Engineer: The target is an HPt domain-containing protein from an unclassified Pseudomonas, possibly just one domain of it: MDSFFRYAQYHDVIFPDGMGDSKRLVAGFKGAECAVSAVKYLARGDRGRLLMFIQQVRSVNRSDVDVLLAAVDARDRIWVAKCAHKILGSAGVFKYESLVKHCGFMESACVNESWVVLVELSKRIKWLICQLDKSLAVLIAEEN

The starting design is a 63-residue minibinder: MNEEVEGIIDTVLRIKGNPNASEEEKREARRLAKEGMRLFLRYPDELSDKTLTRLIIFLIQHY

Predicted structure:
């Protein structure tokens, strides 16, 4: 089982500490546009399925990010790790690689990283989810 | 393969719906959810539209 869930290269998506440029190219893991394409592919040409998948993804992501942020606010590392793991799974279904990588890094980071790092990761994860939500909203408008 | 996937989903949902599920049952549900993900990633074309749709929703909601 080789999987894009392997995150030995999480340094490629970490927040910069004066880091340049060339590492950002590796951190260019596929973003929301690829996830939109995966959702469309999985619908197998059925508009009803497409709209249902979109609604489920948007609903689950909104709920999951709220729970993640609550876990971060509670400073509960075990709970944060579980939340990150949950988001990672759903992101993997739609091949949202950037989100998968960030959630994997956050899960690992819960072991020893400072709360400054964990808070910043949660903000980045929220941003990535918002980007997908915006793209899916556009897709809904185009399908109507 | 449709029957195998449907069985995985049915079993995990039964366990998650039981507030008195044992730790062993919870561990089995996690194992089965991972197996469902594996089947999705490796063999999605082996599944009917109905079963694939159910599997996708299941993974989004319950992985």
């Amino acid at each position: 089982m080789d999987s894009f869930f392997r995150y030995a290269q999480y340094h490629d998506v970490i927040f910069p500490d004066g880091m340049g440029d060339s590492k950002r190219l590796v951190a260019g893991f596929k973003g929301a546009e690829c996830a939109v394409s995966a959702v469309k592919y999985l619908a197998r040409g059925d508009r009803g399925r497409l709209l249902m998948f979109i609604q489920q993804v948007r609903s689950v992501n909104r709920s999951d990010v709220d729970v993640l942020l609550a876990a971060v606010d509670a400073r509960d590392r075990i709970w944060v790790a579980k939340c990150a793991h949950k988001i990672l799974g759903s992101a993997g279904v739609f091949k949202y690689e950037s989100l998968v990588k960030h959630c994997g890094f956050m899960e690992s980071a819960c072991v020893n990283e400072s709360w400054v790092v964990l808070v910043e990761l949660s903000k980045r994860i929220k941003w990535l989810i918002c980007q997908l939500d915006k793209s899916l909203a556009v897709l809904i408008a185009e399908e109507n | 393969m449709n029957e195998e996937v449907e069985g995985i989903i049915d079993t995990v949902l039964r366990i998650k719906g039981n507030p008195n599920a044992s730790e062993e049952e919870k561990r089995e549900a996690r194992r089965l959810a991972k197996e469902g993900m594996r089947l999705f990633l490796r063999y999605p074309d082996e599944l009917s539209d109905k079963t694939l749709t159910r599997l996708i929703i299941f993974l989004i909601q319950h992985y």

Where does it sit?

Analyst: Its second and third helices lie against target helices bearing Leu42, Phe53 and Val93, beside a loop carrying the target's Arg44. All structures and outcomes here are computed predictions, with no binding measured.

Engineer: Each mutant builds on the incumbent, the best binder so far. What does Lys50Glu/Ile60Thr do?

Analyst: It is predicted to be helpful and becomes the incumbent. In the third helix, Thr60 gives up isoleucine's contact with target Val60, keeps the backbone bond to target Lys86, and hydrogen-bonds to target Gln56 while touching Ser90, Val93 and Phe94. Threonine's hydroxyl and methyl plausibly suit this partly polar patch. Position 50 has no steady contact either way, but its contribution cannot be separated.

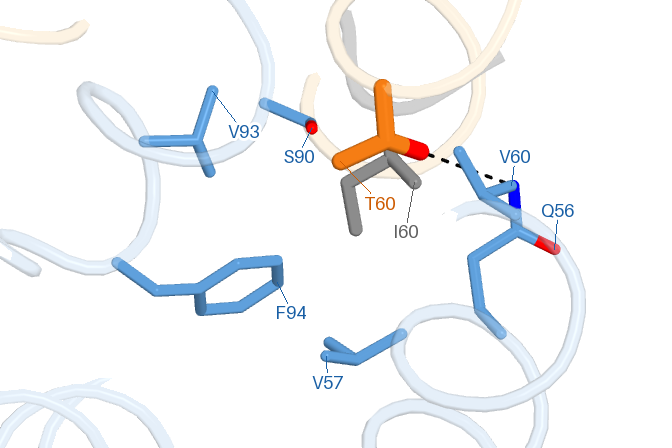
Ile60Thr near target Gln56, Ser90, Val93 and Phe94, with the old side chain gray, the new one orange and target residues blue. The close-ups each come from a single predicted structure, whose polar contacts are dashed; the description keeps to bonds found in a majority of the models.

Engineer: And Phe40Val/Asp49Glu/Thr53Ile?

Analyst: That is predicted to be very harmful, leaving no reliable pose. In the incumbent, Phe40 covers target Leu42 and Val93, Asp49 forms salt bridges with target Arg44 and Arg49, and Thr53 meets target Met52 and Phe53. Valine may underfill the hydrophobic patch, though any of the three could be responsible.

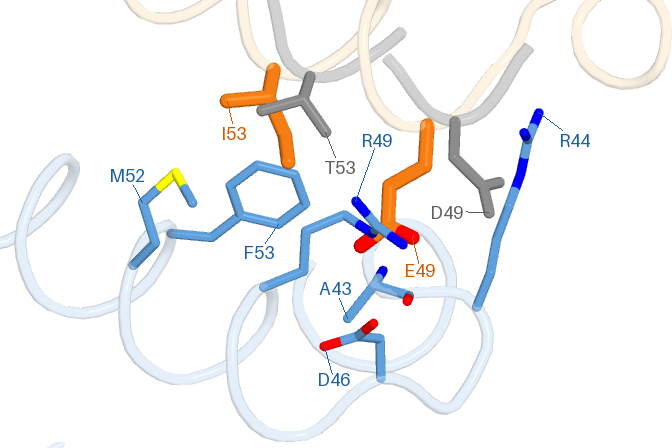
Asp49Glu and Thr53Ile, overlaid on the incumbent's pose, near target Arg44, Arg49, Met52 and Phe53.

Engineer: What about Asp49Leu/Ile57Glu?

Analyst: The pair is predicted to be strongly harmful. Leu49 still lies against both target arginines but cannot pair with their charges, and binder Leu52 shifts from target Arg44 to Leu42. Position 57 only grazes the target before and after, so the lost salt bridges are the likelier cause.

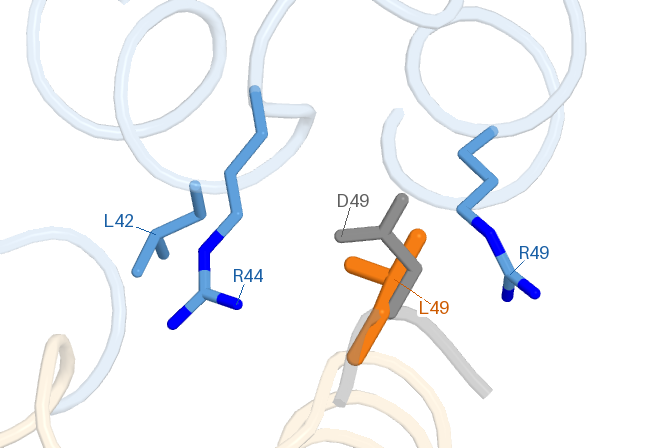
Asp49Leu beside target Leu42, Arg44 and Arg49.

Engineer: How does Lys34His/Asp45Tyr fare?

Analyst: It is predicted to be harmful. Both sit in the second helix. Asp45 hydrogen-bonds to target Tyr41 in the incumbent, while Tyr45 bonds to that residue's backbone and rests against it and target Arg44. His34 brushes target His85, where lysine has no steady contact. These added contacts do not explain the decline.

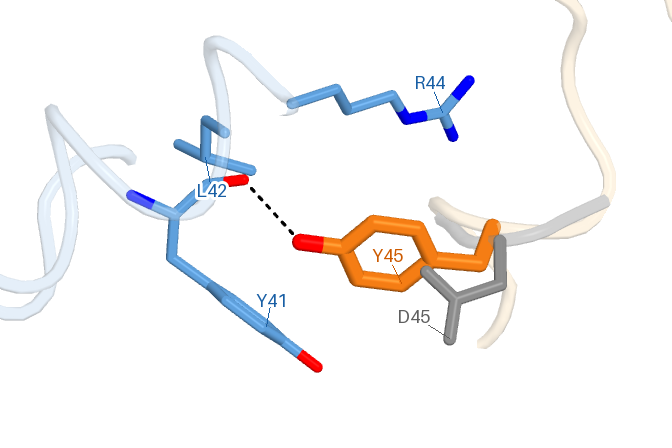
Asp45Tyr beside target Tyr41, Leu42 and Arg44.

Engineer: What comes of Leu52Met/Ile57Trp?

Analyst: This mutant is predicted to be very harmful. Leu52 rests against target Arg44, whereas Met52 only skims target Leu42 and Arg49. Trp57 hardly reaches target Gln56 despite its size, and binder Ile56 loses target Phe94. The third helix may sit less snugly.

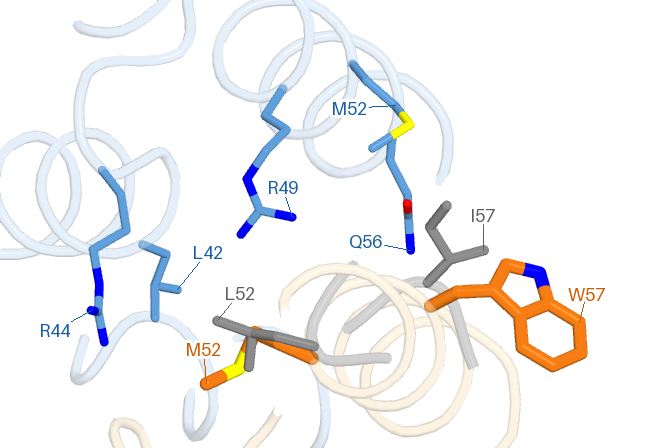
Leu52Met and Ile57Trp near target Leu42, Arg44, Arg49, Met52 and Gln56.

Engineer: And Phe40Ile/Pro44Ser/Ile56Trp?

Analyst: Together they are predicted to be severely harmful, with no dependable placement. Ile56 normally nestles among target Leu42, Phe53, Val93 and Phe94, where tryptophan may be too large. The mutant also removes Phe40's ring and changes Pro44, whose backbone bonds to target Arg44, so the blame is unresolved.

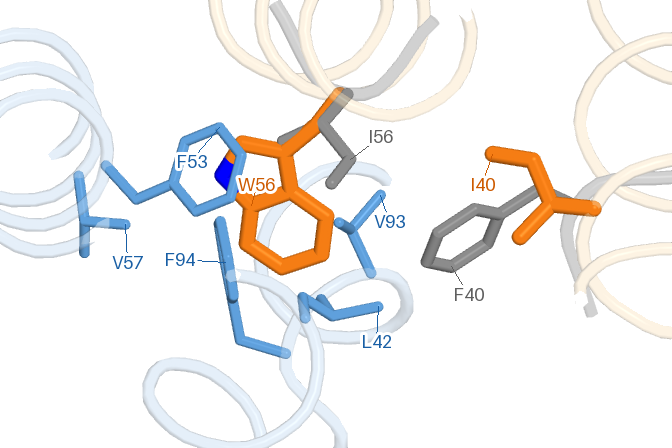
Ile56Trp and Phe40Ile, overlaid on the incumbent's pose, near target Leu42, Phe53, Val93 and Phe94.

Engineer: What happens with Phe40Ser/Leu52Asp?

Analyst: It is predicted to be very harmful, and the complex becomes uncertain. Serine is too small and polar to cover target Leu42 and Val93 as phenylalanine does. Aspartate might seem a match for target Arg44, but Leu52 offers that residue a nonpolar surface, which a short charged group probably cannot replace.

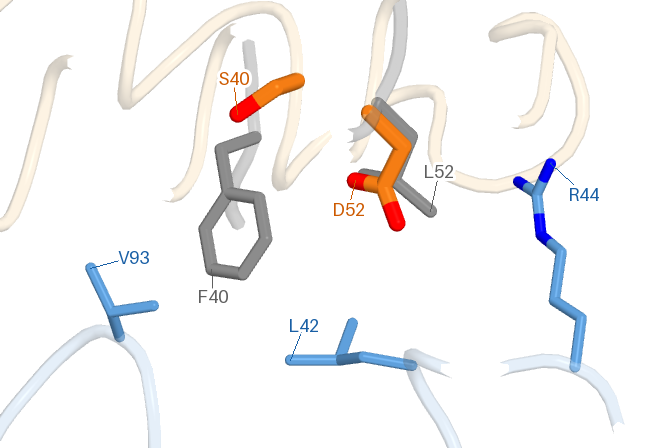
Phe40Ser and Leu52Asp, overlaid on the incumbent's pose, near target Leu42, Arg44 and Val93.

Engineer: And Thr53Leu/Ile57Ala?

Analyst: These are predicted to be strongly harmful, with no trustworthy pose. Thr53 fits against target Met52 and Phe53, while Ile57 only brushes target Met52 and Gln56. Both this and the earlier isoleucine enlarge position 53, suggesting limited room, though neither comes alone.

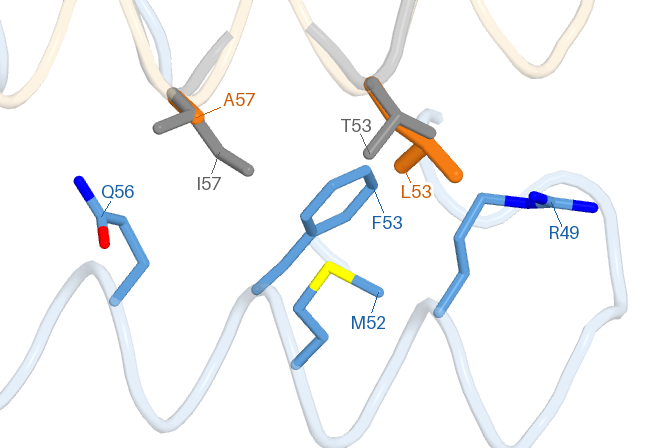
Thr53Leu and Ile57Ala, overlaid on the incumbent's pose, near target Arg49, Met52, Phe53 and Gln56.

Engineer: What of Leu47Arg/Leu52Ile?

Analyst: The combination is predicted to be very harmful and yields no convincing complex. Leu47, in the loop between the contacting helices, bonds through its backbone to target Arg44, and Leu52 leans on the same residue. Arginine could bring charge repulsion, or isoleucine's different branching could spoil the fit.

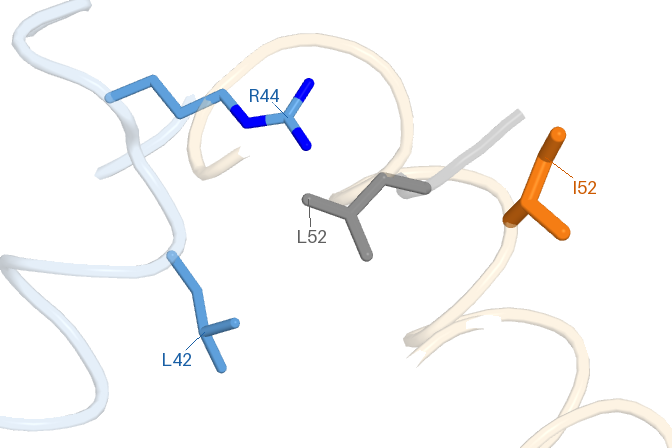
Leu52Ile, overlaid on the incumbent's pose, beside target Leu42 and Arg44.

Engineer: How about Leu41Gln/Pro44Glu?

Analyst: This one is predicted to be helpful and takes over as incumbent. In the second helix, Gln41 loses leucine's faint contact with target Gly92, and Glu44 keeps proline's backbone bond to target Arg44. No new contact explains the gain. Negative charge may suit this basic neighborhood, or glutamine may suit an exposed position.

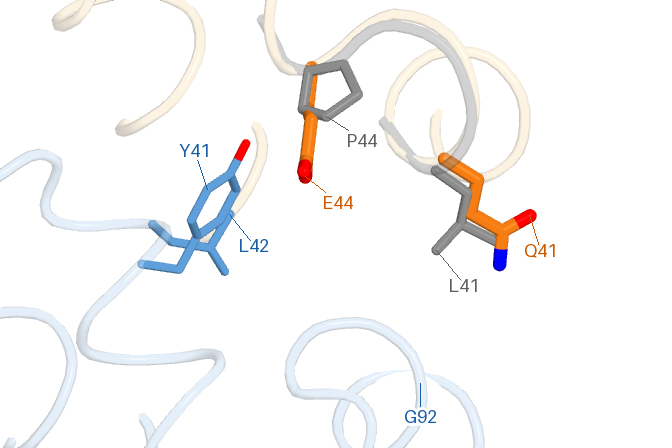
Pro44Glu and Leu41Gln near target Tyr41, Leu42 and Gly92.

Engineer: Then Glu44Arg/Gln61Ile?

Analyst: That mutant is predicted to be strongly harmful. The binder's Arg44 retains the backbone bond but puts positive charge near target Lys95. Ile61 touches target Gln56 without glutamine's hydrogen bond. Binder Ile56 also loses target Val93, and binder Tyr63 loses target His85. Repulsion and the missing bond may both matter.

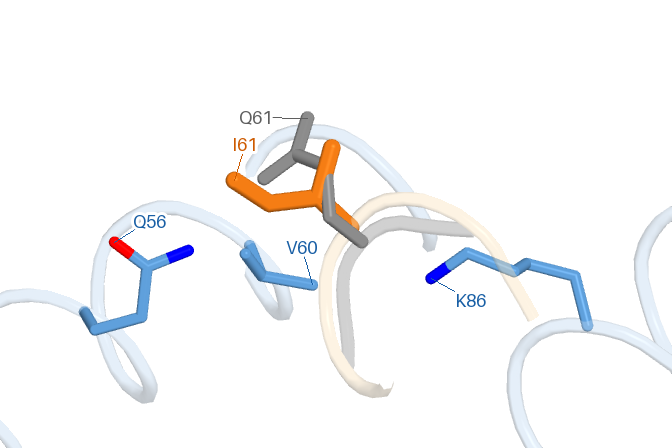
Gln61Ile near target Gln56, Val60 and Lys86.

Engineer: And Asp45Tyr/Leu47Tyr?

Analyst: It is predicted to be very harmful, without a credible pose. The residues replaced bond to target Tyr41 and, through the backbone, target Arg44. Two bulky rings may distort the binder's turn against that loop.

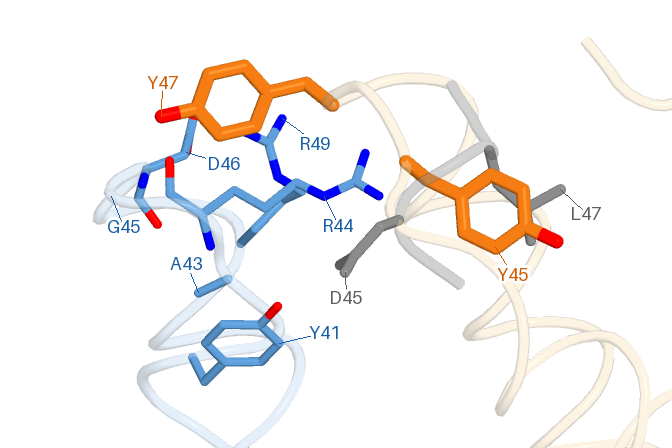
Asp45Tyr and Leu47Tyr, overlaid on the incumbent's pose, near target Tyr41, Arg44, Asp46 and Arg49.

Engineer: What does Asp45Phe/Asp49Tyr give?

Analyst: A change that is predicted to be severely harmful. Phe45 trades the hydrogen bond to target Tyr41 for packing against it and Arg44. Tyr49 bonds to target Asp46 and touches Arg49, but the salt bridges vanish. Binder Glu44, Leu47 and Leu52 all release target Arg44, which new hydrogen bonds from binder Thr53 and Ile57 apparently cannot offset.

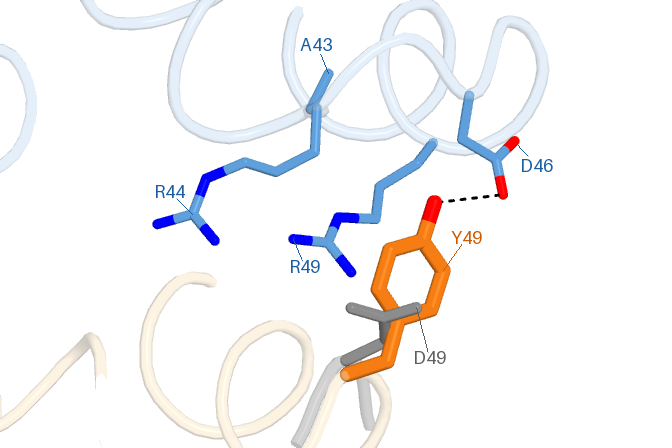
Asp49Tyr beside target Arg44, Asp46 and Arg49.

Engineer: And Ala33Leu/Asp45Pro/His62Tyr?

Analyst: The trio is predicted to be helpful, making it the incumbent. Pro45 drops the hydrogen bond to target Tyr41 and only grazes it, but binder Glu44 now bonds to and packs against that tyrosine. Binder Thr60 gains a backbone bond to target Ser90, while Thr53 loses target Met52. Position 33 still lacks steady contact, and position 62 still skims target Lys86. Proline may shape the turn favorably, though its effect is not isolated.

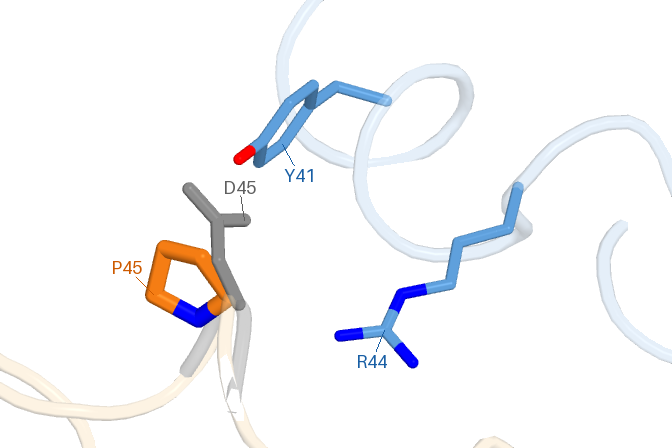
Asp45Pro beside target Tyr41 and Arg44.

Engineer: What about Ile56Lys/Ile57Tyr/Tyr63Pro?

Analyst: They are predicted to be very harmful, and no clear pose emerges. Lysine would put a charge among target Leu42, Phe53, Val93 and Phe94, a likely penalty. Ile57's packing against target Gln56 and terminal Tyr63's against target His85 and Gly89 are also at stake.

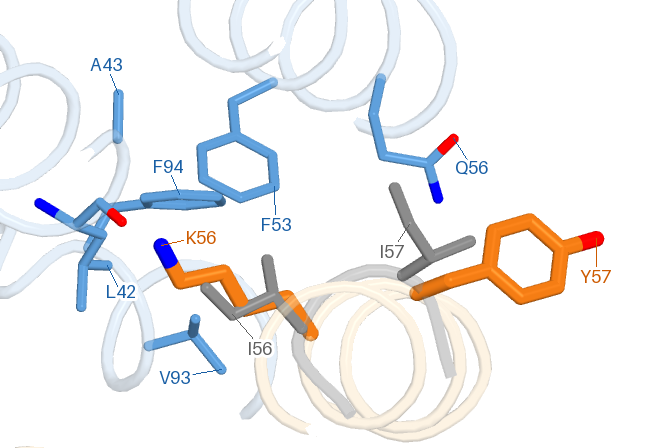
Ile57Tyr and Ile56Lys, overlaid on the incumbent's pose, near target Leu42, Phe53, Gln56, Val93 and Phe94.

Engineer: And Phe40Glu/Glu44Leu/Ile57Val?

Analyst: This is predicted to be strongly harmful. Glu40 scarcely reaches target Leu42 and Val93, Leu44 touches target Tyr41 without the hydrogen bond, and Val57 recedes from target Gln56. Losing hydrophobic cover at position 40 is a plausible cause, consistent with the other replacements there.

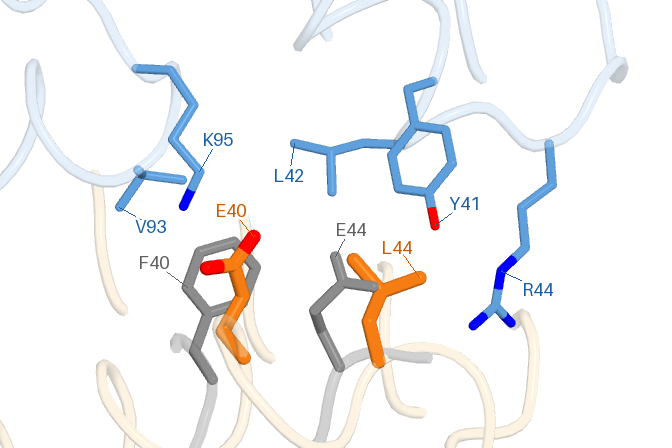
Glu44Leu and Phe40Glu near target Tyr41, Leu42, Arg44, Val93 and Lys95.

Engineer: Which design is best overall?

Analyst: The one carrying Ala33Leu/Leu41Gln/Pro44Glu/Asp45Pro/Lys50Glu/Ile60Thr/His62Tyr, which has a confidently modelled interface and is predicted to be far better than the start: MNEEVEGIIDTVLRIKGNPNASEEEKREARRLLKEGMRLFQRYEPELSDETLTRLIIFLTQYY

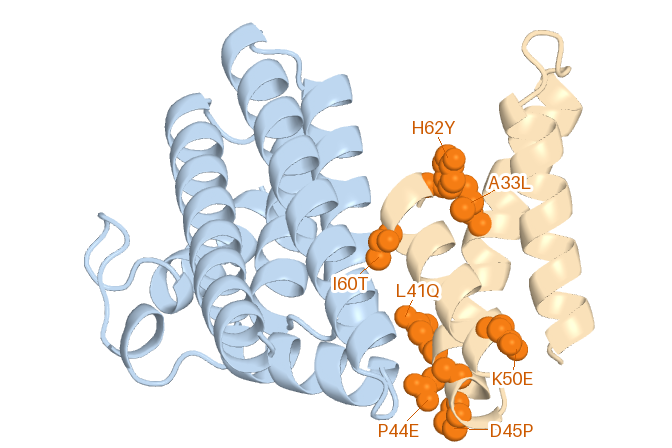
The final complex, with the target pale blue, the binder pale orange and side chains that differ from the start as orange spheres.

Engineer: What does this target want from a binder?

Analyst: The predictions favor a hydrophobic center, with binder Phe40 and Ile56 covering the patch around target Leu42 and Val93, supported by Met37 and Leu59. At the target's Arg44 and Arg49, they favor the short acidic Asp49, with Leu52 packing against Arg44 and the backbones of Glu44 and Leu47 bonding to it. Small Thr53 suits target Phe53, and binder Ile57 and Tyr63 line the edges. Hydrogen-bonding side chains suit positions 44 and 60, facing target Tyr41 and Gln56.

Since substitutions always come in groups, individual preferences remain inferences. The predictions argue against shrinking Phe40, placing charge or extra bulk at 56, enlarging Thr53, replacing Asp49 or Leu52, putting aromatic rings at 45, and adding positive charge at 44 or 47.